The target is a bacterial HicB family antitoxin, with the sequence: MNKKTNKKANKENLPKVEQYLYSVGWSQEDEAFVARAAEFPSLAAHGDTLENALREIKTVVKFVLQDLEETGEFVPEPFGKRSFSGRLVLRMPEYLHRKLALESMQQGVSLNQLLNLKLEAKS

The starting binder is a nanobody (VHH), with the sequence: EVQLVESGGGLVQPGRSLTLSCAASGFAVSDYILGWYRQAPGKQRELVAAIRGGAHYYADSVKGRFTISRDNAKNSIYLQMNSLRPEDTALYYCAAADPDDTDKRYWGQGTQVTVSS

Predicted starting complex, target first:
Amino acid sequence: MNKKTNKKANKENLPKVEQYLYSVGWSQEDEAFVARAAEFPSLAAHGDTLENALREIKTVVKFVLQDLEETGEFVPEPFGKRSFSGRLVLRMPEYLHRKLALESMQQGVSLNQLLNLKLEAKS
Amino acid sequence: EVQLVESGGGLVQPGRSLTLSCAASGFAVSDYILGWYRQAPGKQRELVAAIRGGAHYYADSVKGRFTISRDNAKNSIYLQMNSLRPEDTALYYCAAADPDDTDKRYWGQGTQVTVSS
Repeated sequence: MNKKTNKKANKENLPKVEQYLYSVGWSQEDEAFVARAAEFPSLAAHGDTLENALREIKTVVKFVLQDLEETGEFVPEPFGKRSFSGRLVLRMPEYLHRKLALESMQQGVSLNQLLNLKLEAKS
Repeated sequence: EVQLVESGGGLVQPGRSLTLSCAASGFAVSDYILGWYRQAPGKQRELVAAIRGGAHYYADSVKGRFTISRDNAKNSIYLQMNSLRPEDTALYYCAAADPDDTDKRYWGQGTQVTVSS
């Protein structure tokens, strides 16, 4: 496999700071608004308003992106640019696989259908 | 005019702790992004941690072990390094950037950290 482009992300190809997935919310423990970026799990910022917390985390993300580009290190892809086919491989303990297979048979549905029903009910 | 002076490096055994300090002059640490970088022999310099206001960042390799902090009154930042490993051996640099012009960076001279039995 060729080592390509993502490792050579230069300033022209860097993701825009606004493309990352931010969340901001009140933290009673910190008595402040806390901002996070999903693609940068070690990053957190505080602010006295939602807007200030968001501004602070975006500033640090911009700094980190520029630094990763300069060193040629991996740059996280924004979540919103990722493709999701809906297909995945799920690994589970053998006892759980047996339990779900039996349950799906008893209910007259495929294992895949059963799993989707269970996941939707819990969300 | 802008100066960053690191201190606190040394030789320590694996599993031990060190605290690095960086004293800044020519600007207020509260107004800038500050960070700790490290460079091991034969390797590229890497960002270890950064701090700005209430925001912080850590490289995955040090998360949970290292803590960056800031003291505005002393115009300084610190790096608390716990559970040190031989692979943390490097020259550690303090760096600062204006949040409005992050292409322009200021560097200290570095302080050596050696983790060895």

The site spans a target strand, L43 to H46, the loop before it, and a helical face running from R55 to T71. The nanobody's CDR2 lies along the strand and reaches target V60 and V64, while binder I33, L47, A50, A97, T102 and R105 surround target F63. Numbering is sequential along each chain and follows no antibody scheme, and all mutations are in the binder. The structures and changes in binding described here are predictions, and none has been measured.

The first design is G53N/Y57F in CDR2, where G53 grazes target E56 and Y57 rests on target V64. Predicted binding is reduced relative to the start. The model cannot place this binder reliably, and the effects of replacing the glycine and removing the tyrosine hydroxyl cannot be separated.

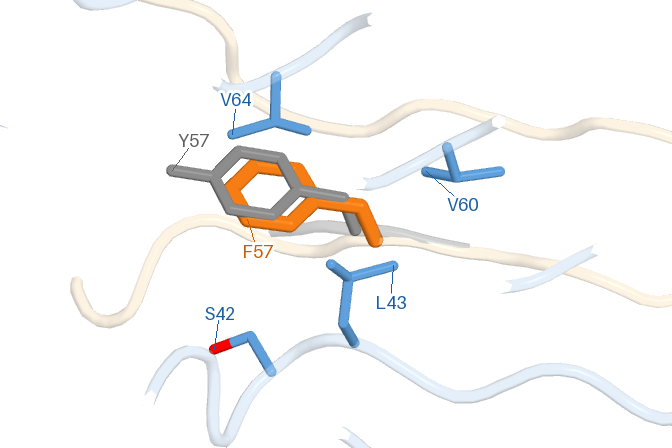
Y57F near target S42, L43, V60 and V64, with the old side chain gray, the new one orange and target residues blue. In every panel, a dashed line is a polar contact in that particular model; the text goes by what most predictions agree on, which may be fewer bonds.

G54S/H56I changes two residues whose backbones hydrogen bond to the target strand, G54 to H46 and H56 to A44. Computed binding goes down. No dependable pose emerges; either mutation might disturb the way CDR2 lines up with the strand.

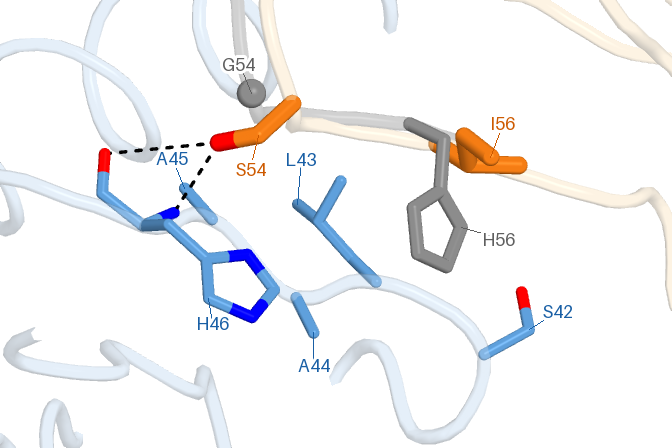
G54S/H56I beside target residues S42 to H46.

G54H alone replaces the glycine that bonds to target H46. This design is less likely to bind, by the model, and its placement is uncertain. Glycine permits tight turns and close backbone approaches, so a side chain here may be hard to accommodate.

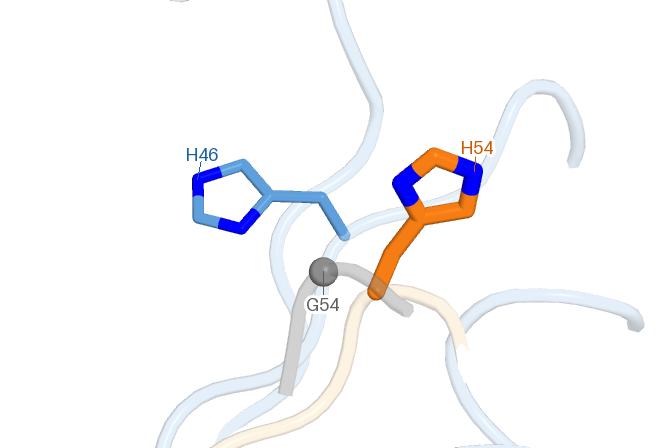
G54H with target H46.

In CDR3, T102A removes a threonine that lies against target F63 and hydrogen bonds to Q66. Predicted binding is essentially unchanged, and the start remains the running best. Alanine only brushes target Q66, which suggests that the threonine's contacts contribute little.

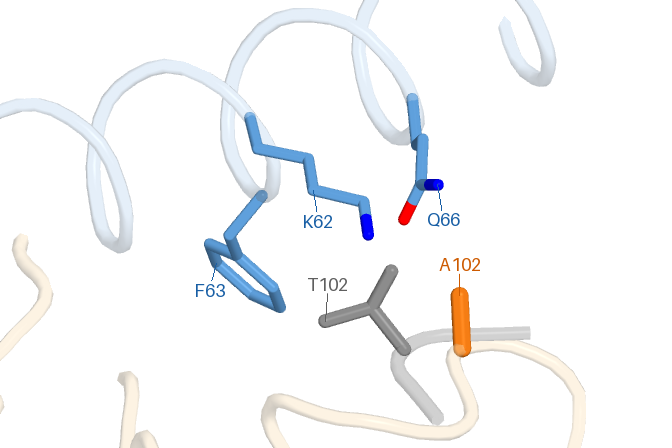
T102A near target K62, F63 and Q66.

I33L/Y58W alters a CDR1 residue touching target T59 and F63, and a CDR2 residue whose backbone bonds to target S42. Computed binding falls. With no trustworthy pose, the loss cannot be assigned to either the altered branching at 33 or the larger ring at 58.

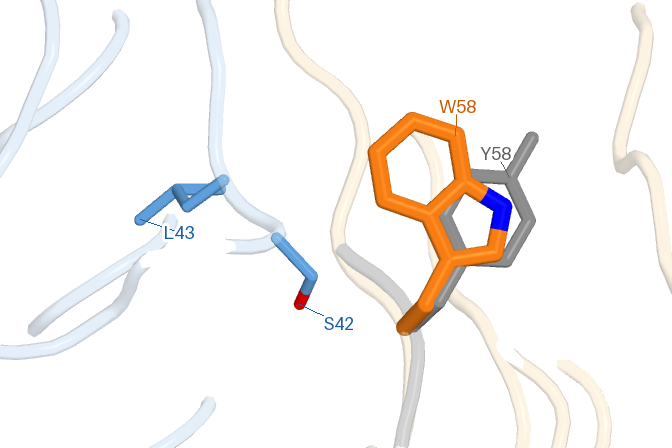
Y58W laid onto the earlier design's pose, near target S42 and L43.

R52F replaces a CDR2 arginine that forms a salt bridge with target E56 and contacts V60. Predicted binding is improved, and this design becomes the running best. The ring sits against target E56 and T59. Nearby, the backbone of binder G54 trades its bond to target H46 for one to E56, binder A55 meets target E56, and binder Y57 reaches target L43. A flat, nonpolar side chain probably seats the loop against the helix better than a flexible, charged one.

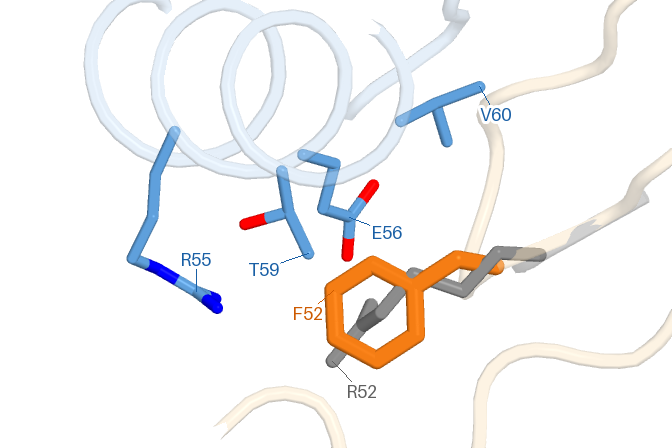
R52F among target R55, E56, T59 and V60.

On this background comes T102L/D103G. T102 contacts target F63 and bonds to Q66, which binder D103 now only skims. Computed binding goes up, and both mutations are carried forward. L102 lies against target K62, F63 and Q66, while G103 stays at the margin. Broader nonpolar contact is a plausible cause, although removing the aspartate's charge or freeing the loop could also contribute.

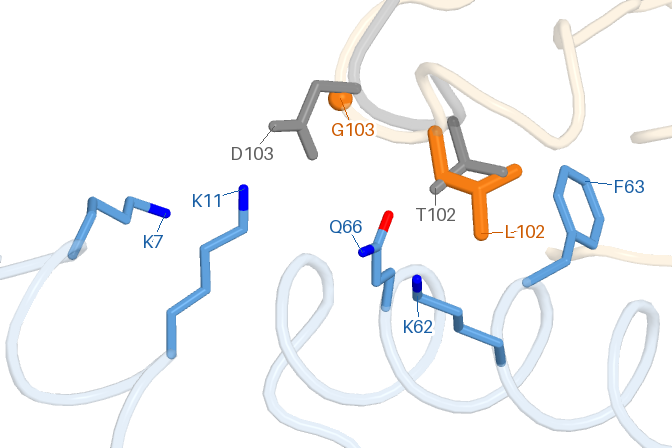
T102L/D103G with target K11, K62, F63 and Q66.

R105Y exchanges a CDR3 arginine that leans on target F63 and forms a salt bridge with D67. The model finds this design less likely to bind than the running best. Tyrosine keeps the contact with target F63 but lacks the bridge, and binder Q44 now touches target T71. The lost bridge need not be the cause, since a rigid ring may simply fit poorly here.

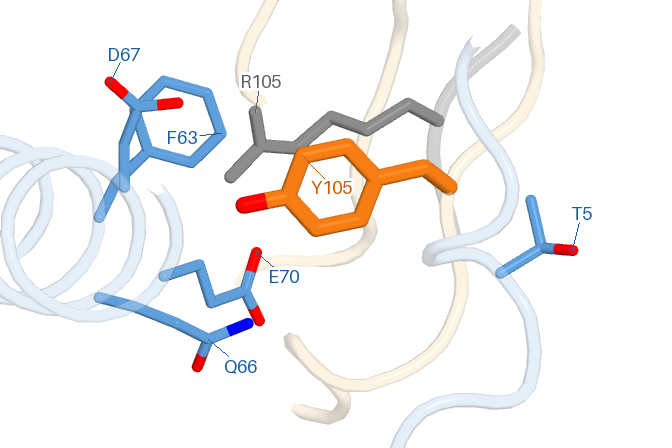
R105Y near target F63, Q66, D67 and E70.

G103N adds a side chain where glycine has only glancing contact with target Q66. Computed binding holds about level, and glycine is retained. Asparagine hydrogen bonds to target Q66, but such a bond may do little more than replace bonds to water.

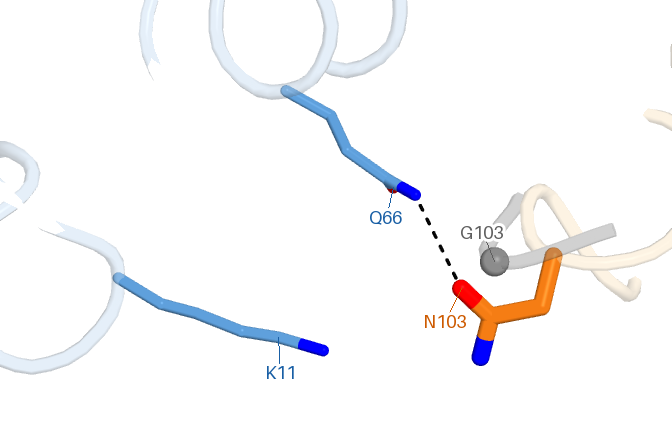
G103N with target K11 and Q66.

L102E puts a charge in place of the leucine lying on target K62, F63 and Q66. Predicted binding is reduced. Glutamate forms a salt bridge with target K62 and a hydrogen bond to Q66, but leaves F63. These polar contacts apparently do not make up for leucine's nonpolar surface and the cost of partly burying a carboxylate.

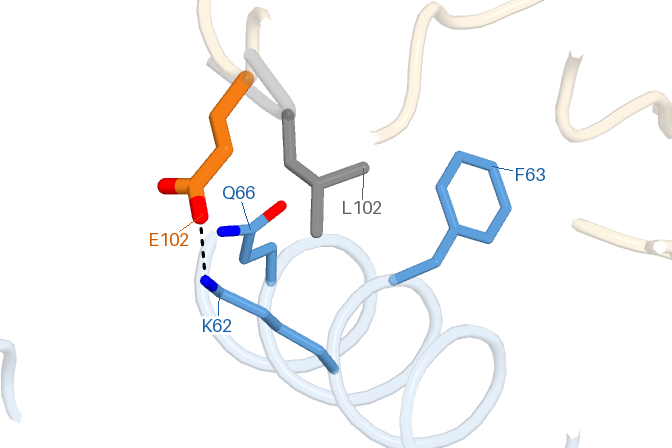
L102E beside target K62, F63 and Q66.

L102W replaces the same leucine, with its contacts to target K62, F63 and Q66, by a large aromatic residue. Computed binding goes down. Tryptophan keeps target K62 and F63 but exchanges Q66 for T59, suggesting that size and shape matter here as well as hydrophobicity.

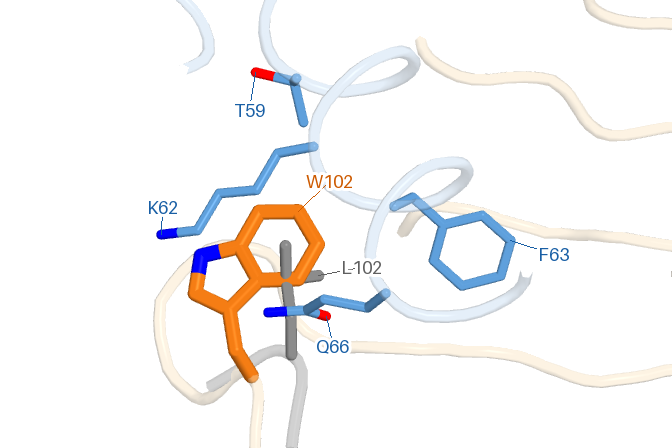
L102W among target T59, K62, F63 and Q66.

H56I, now on its own, changes the residue whose backbone pairs with that of target A44. The design is more likely to bind, by the model, and becomes the running best. The same backbone bond persists, so contacts do not explain the gain; beta-branched isoleucine may favor the extended shape needed for strand pairing. The result also points to G54S as the liability in G54S/H56I, although the background differs.

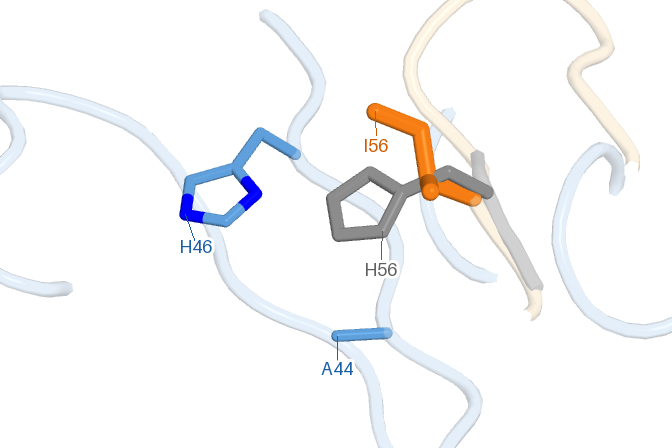
H56I with target A44 and H46.

Y57A/G103D trims the tyrosine that covers target L43 and V64, and returns aspartate to a position hardly touching target Q66. Predicted binding is sharply reduced. A57 retains target L43 but loses V64, while D103 gains a salt bridge with target K11 and a hydrogen bond to Q66. A gap over the hydrophobic patch is a likely explanation, though neither mutation is tested alone.

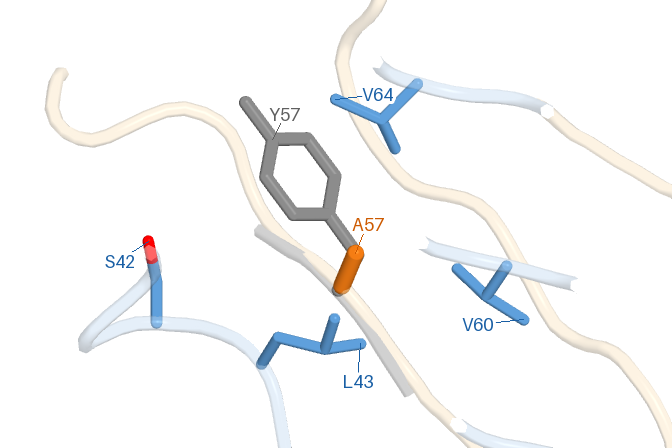
Y57A near target S42, L43, V60 and V64.

Y57I substitutes an aliphatic side chain for the ring on target L43 and V64. Predicted binding is about the same, and tyrosine stays. Isoleucine touches target L43, V60 and V64, while binder Y58 loses its backbone pairing with target S42 and binder L102 loses target Q66. Sufficient nonpolar bulk seems to matter more at 57 than aromaticity.

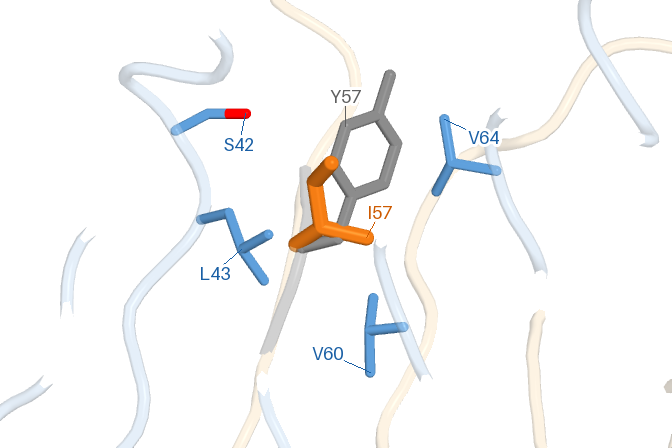
Y57I near target S42, L43, V60 and V64.

R105G removes the arginine, which in the running best rests on target F63 without a salt bridge. Computed binding shows no clear change, and the mutation is not kept. Glycine makes no lasting target contact, and binder Y37 loses its hydrogen bond and packing with target D67. These interactions appear dispensable in this background.

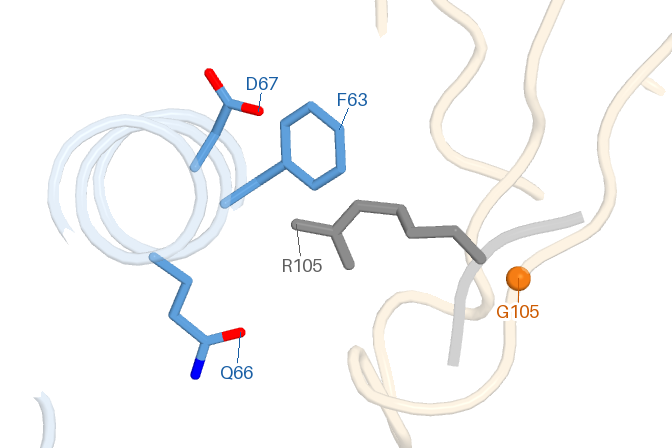
R105G with target F63, Q66 and D67.

F52E/Y57Q makes two aromatic positions polar: F52, against target E56 and T59, and Y57, against target L43 and V64. By the model, this design is far less likely to bind, and it has no reliable pose. Repulsion from target E56 and loss of hydrophobic cover may both contribute.

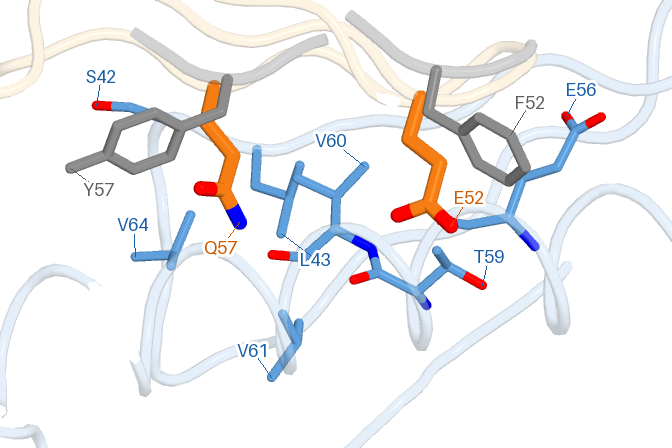
F52E/Y57Q laid onto the earlier design's pose, near target L43, E56, T59, V60 and V64.

I56F/R105Y changes the isoleucine paired with the backbone of target A44 and the arginine on target F63. Computed binding drops. F56 keeps the backbone bond and adds packing against target A44 and H46, and Y105 stays on target F63. Binder Q44 meets target T71, binder R45 approaches the like-charged target K4, and binder L102 swaps packing for a backbone bond to target Q66. R105Y is unfavorable alone and may account for the loss, leaving the effect of I56F unresolved.

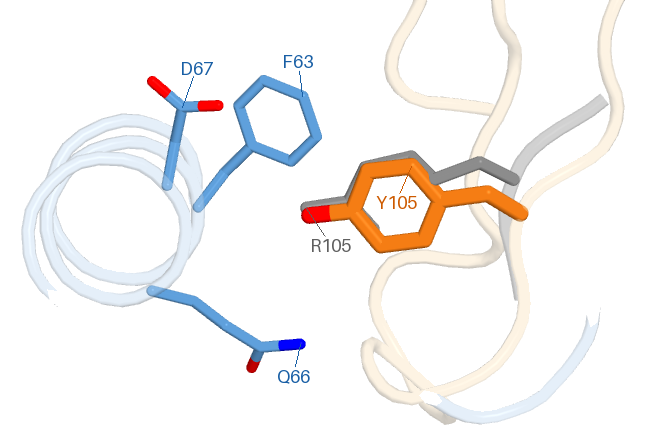
R105Y beside target F63, Q66 and D67.

F52Q puts a neutral amide in place of the ring on target E56 and T59. Predicted binding is greatly reduced. Glutamine touches target T59 and V60, and other contacts shift: binder I33 moves from target T59 to V60, binder P99 meets target T59, binder R105 bonds to the backbone of target F63, and binder L102 loses target Q66. Since glutamine is also uncharged, the benefit of F52 probably comes from the ring itself rather than from removal of the arginine's charge.

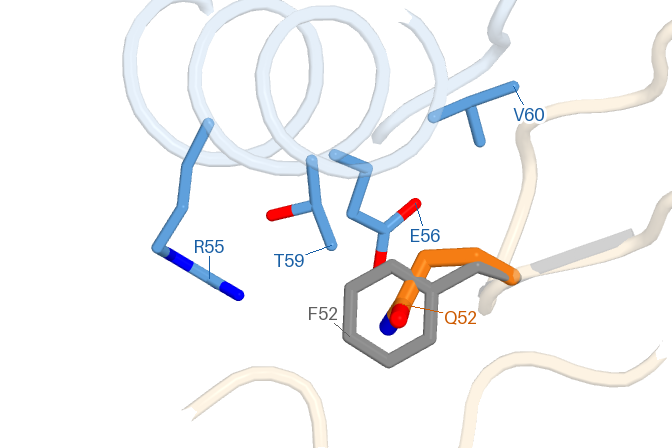
F52Q among target R55, E56, T59 and V60.

The best design overall is R52F/H56I/T102L/D103G, with the sequence: EVQLVESGGGLVQPGRSLTLSCAASGFAVSDYILGWYRQAPGKQRELVAAIFGGAIYYADSVKGRFTISRDNAKNSIYLQMNSLRPEDTALYYCAAADPDDLGKRYWGQGTQVTVSS

Its predicted binding is greatly improved over the start, and its interface is modelled with moderate confidence.

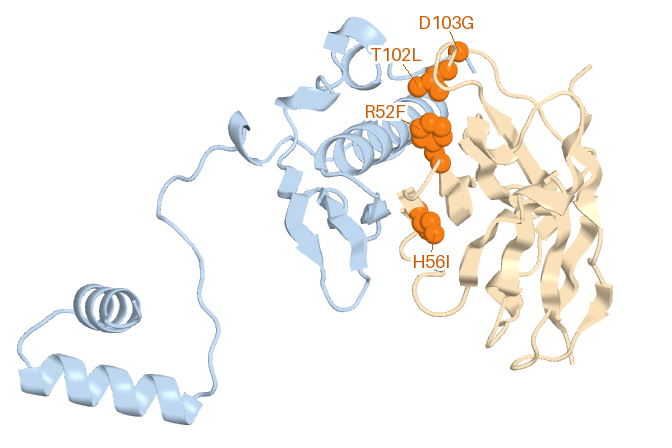
The final complex, with the target pale blue, the binder pale orange and side chains that differ from the start as orange spheres.

The predictions favor a binder that pairs its CDR2 backbone with target S42, A44 and H46 and covers the adjacent helix with nonpolar side chains. In CDR2, this means phenylalanine at 52, glycine at 54, isoleucine at 56, and tyrosine or isoleucine at 57 to span target L43 and V64. Around target F63, binder I33, L47, A50 and A97 supply packing, and leucine is preferred at 102. Glycine and asparagine serve about equally at 103, as do arginine and glycine at 105. The predictions disfavor polar residues at 52, glutamate or tryptophan at 102, tyrosine at 105, and probably any side chain at 54 or a small or polar one at 57. Across these designs, they reward well-fitted nonpolar contact more than added salt bridges or side-chain hydrogen bonds.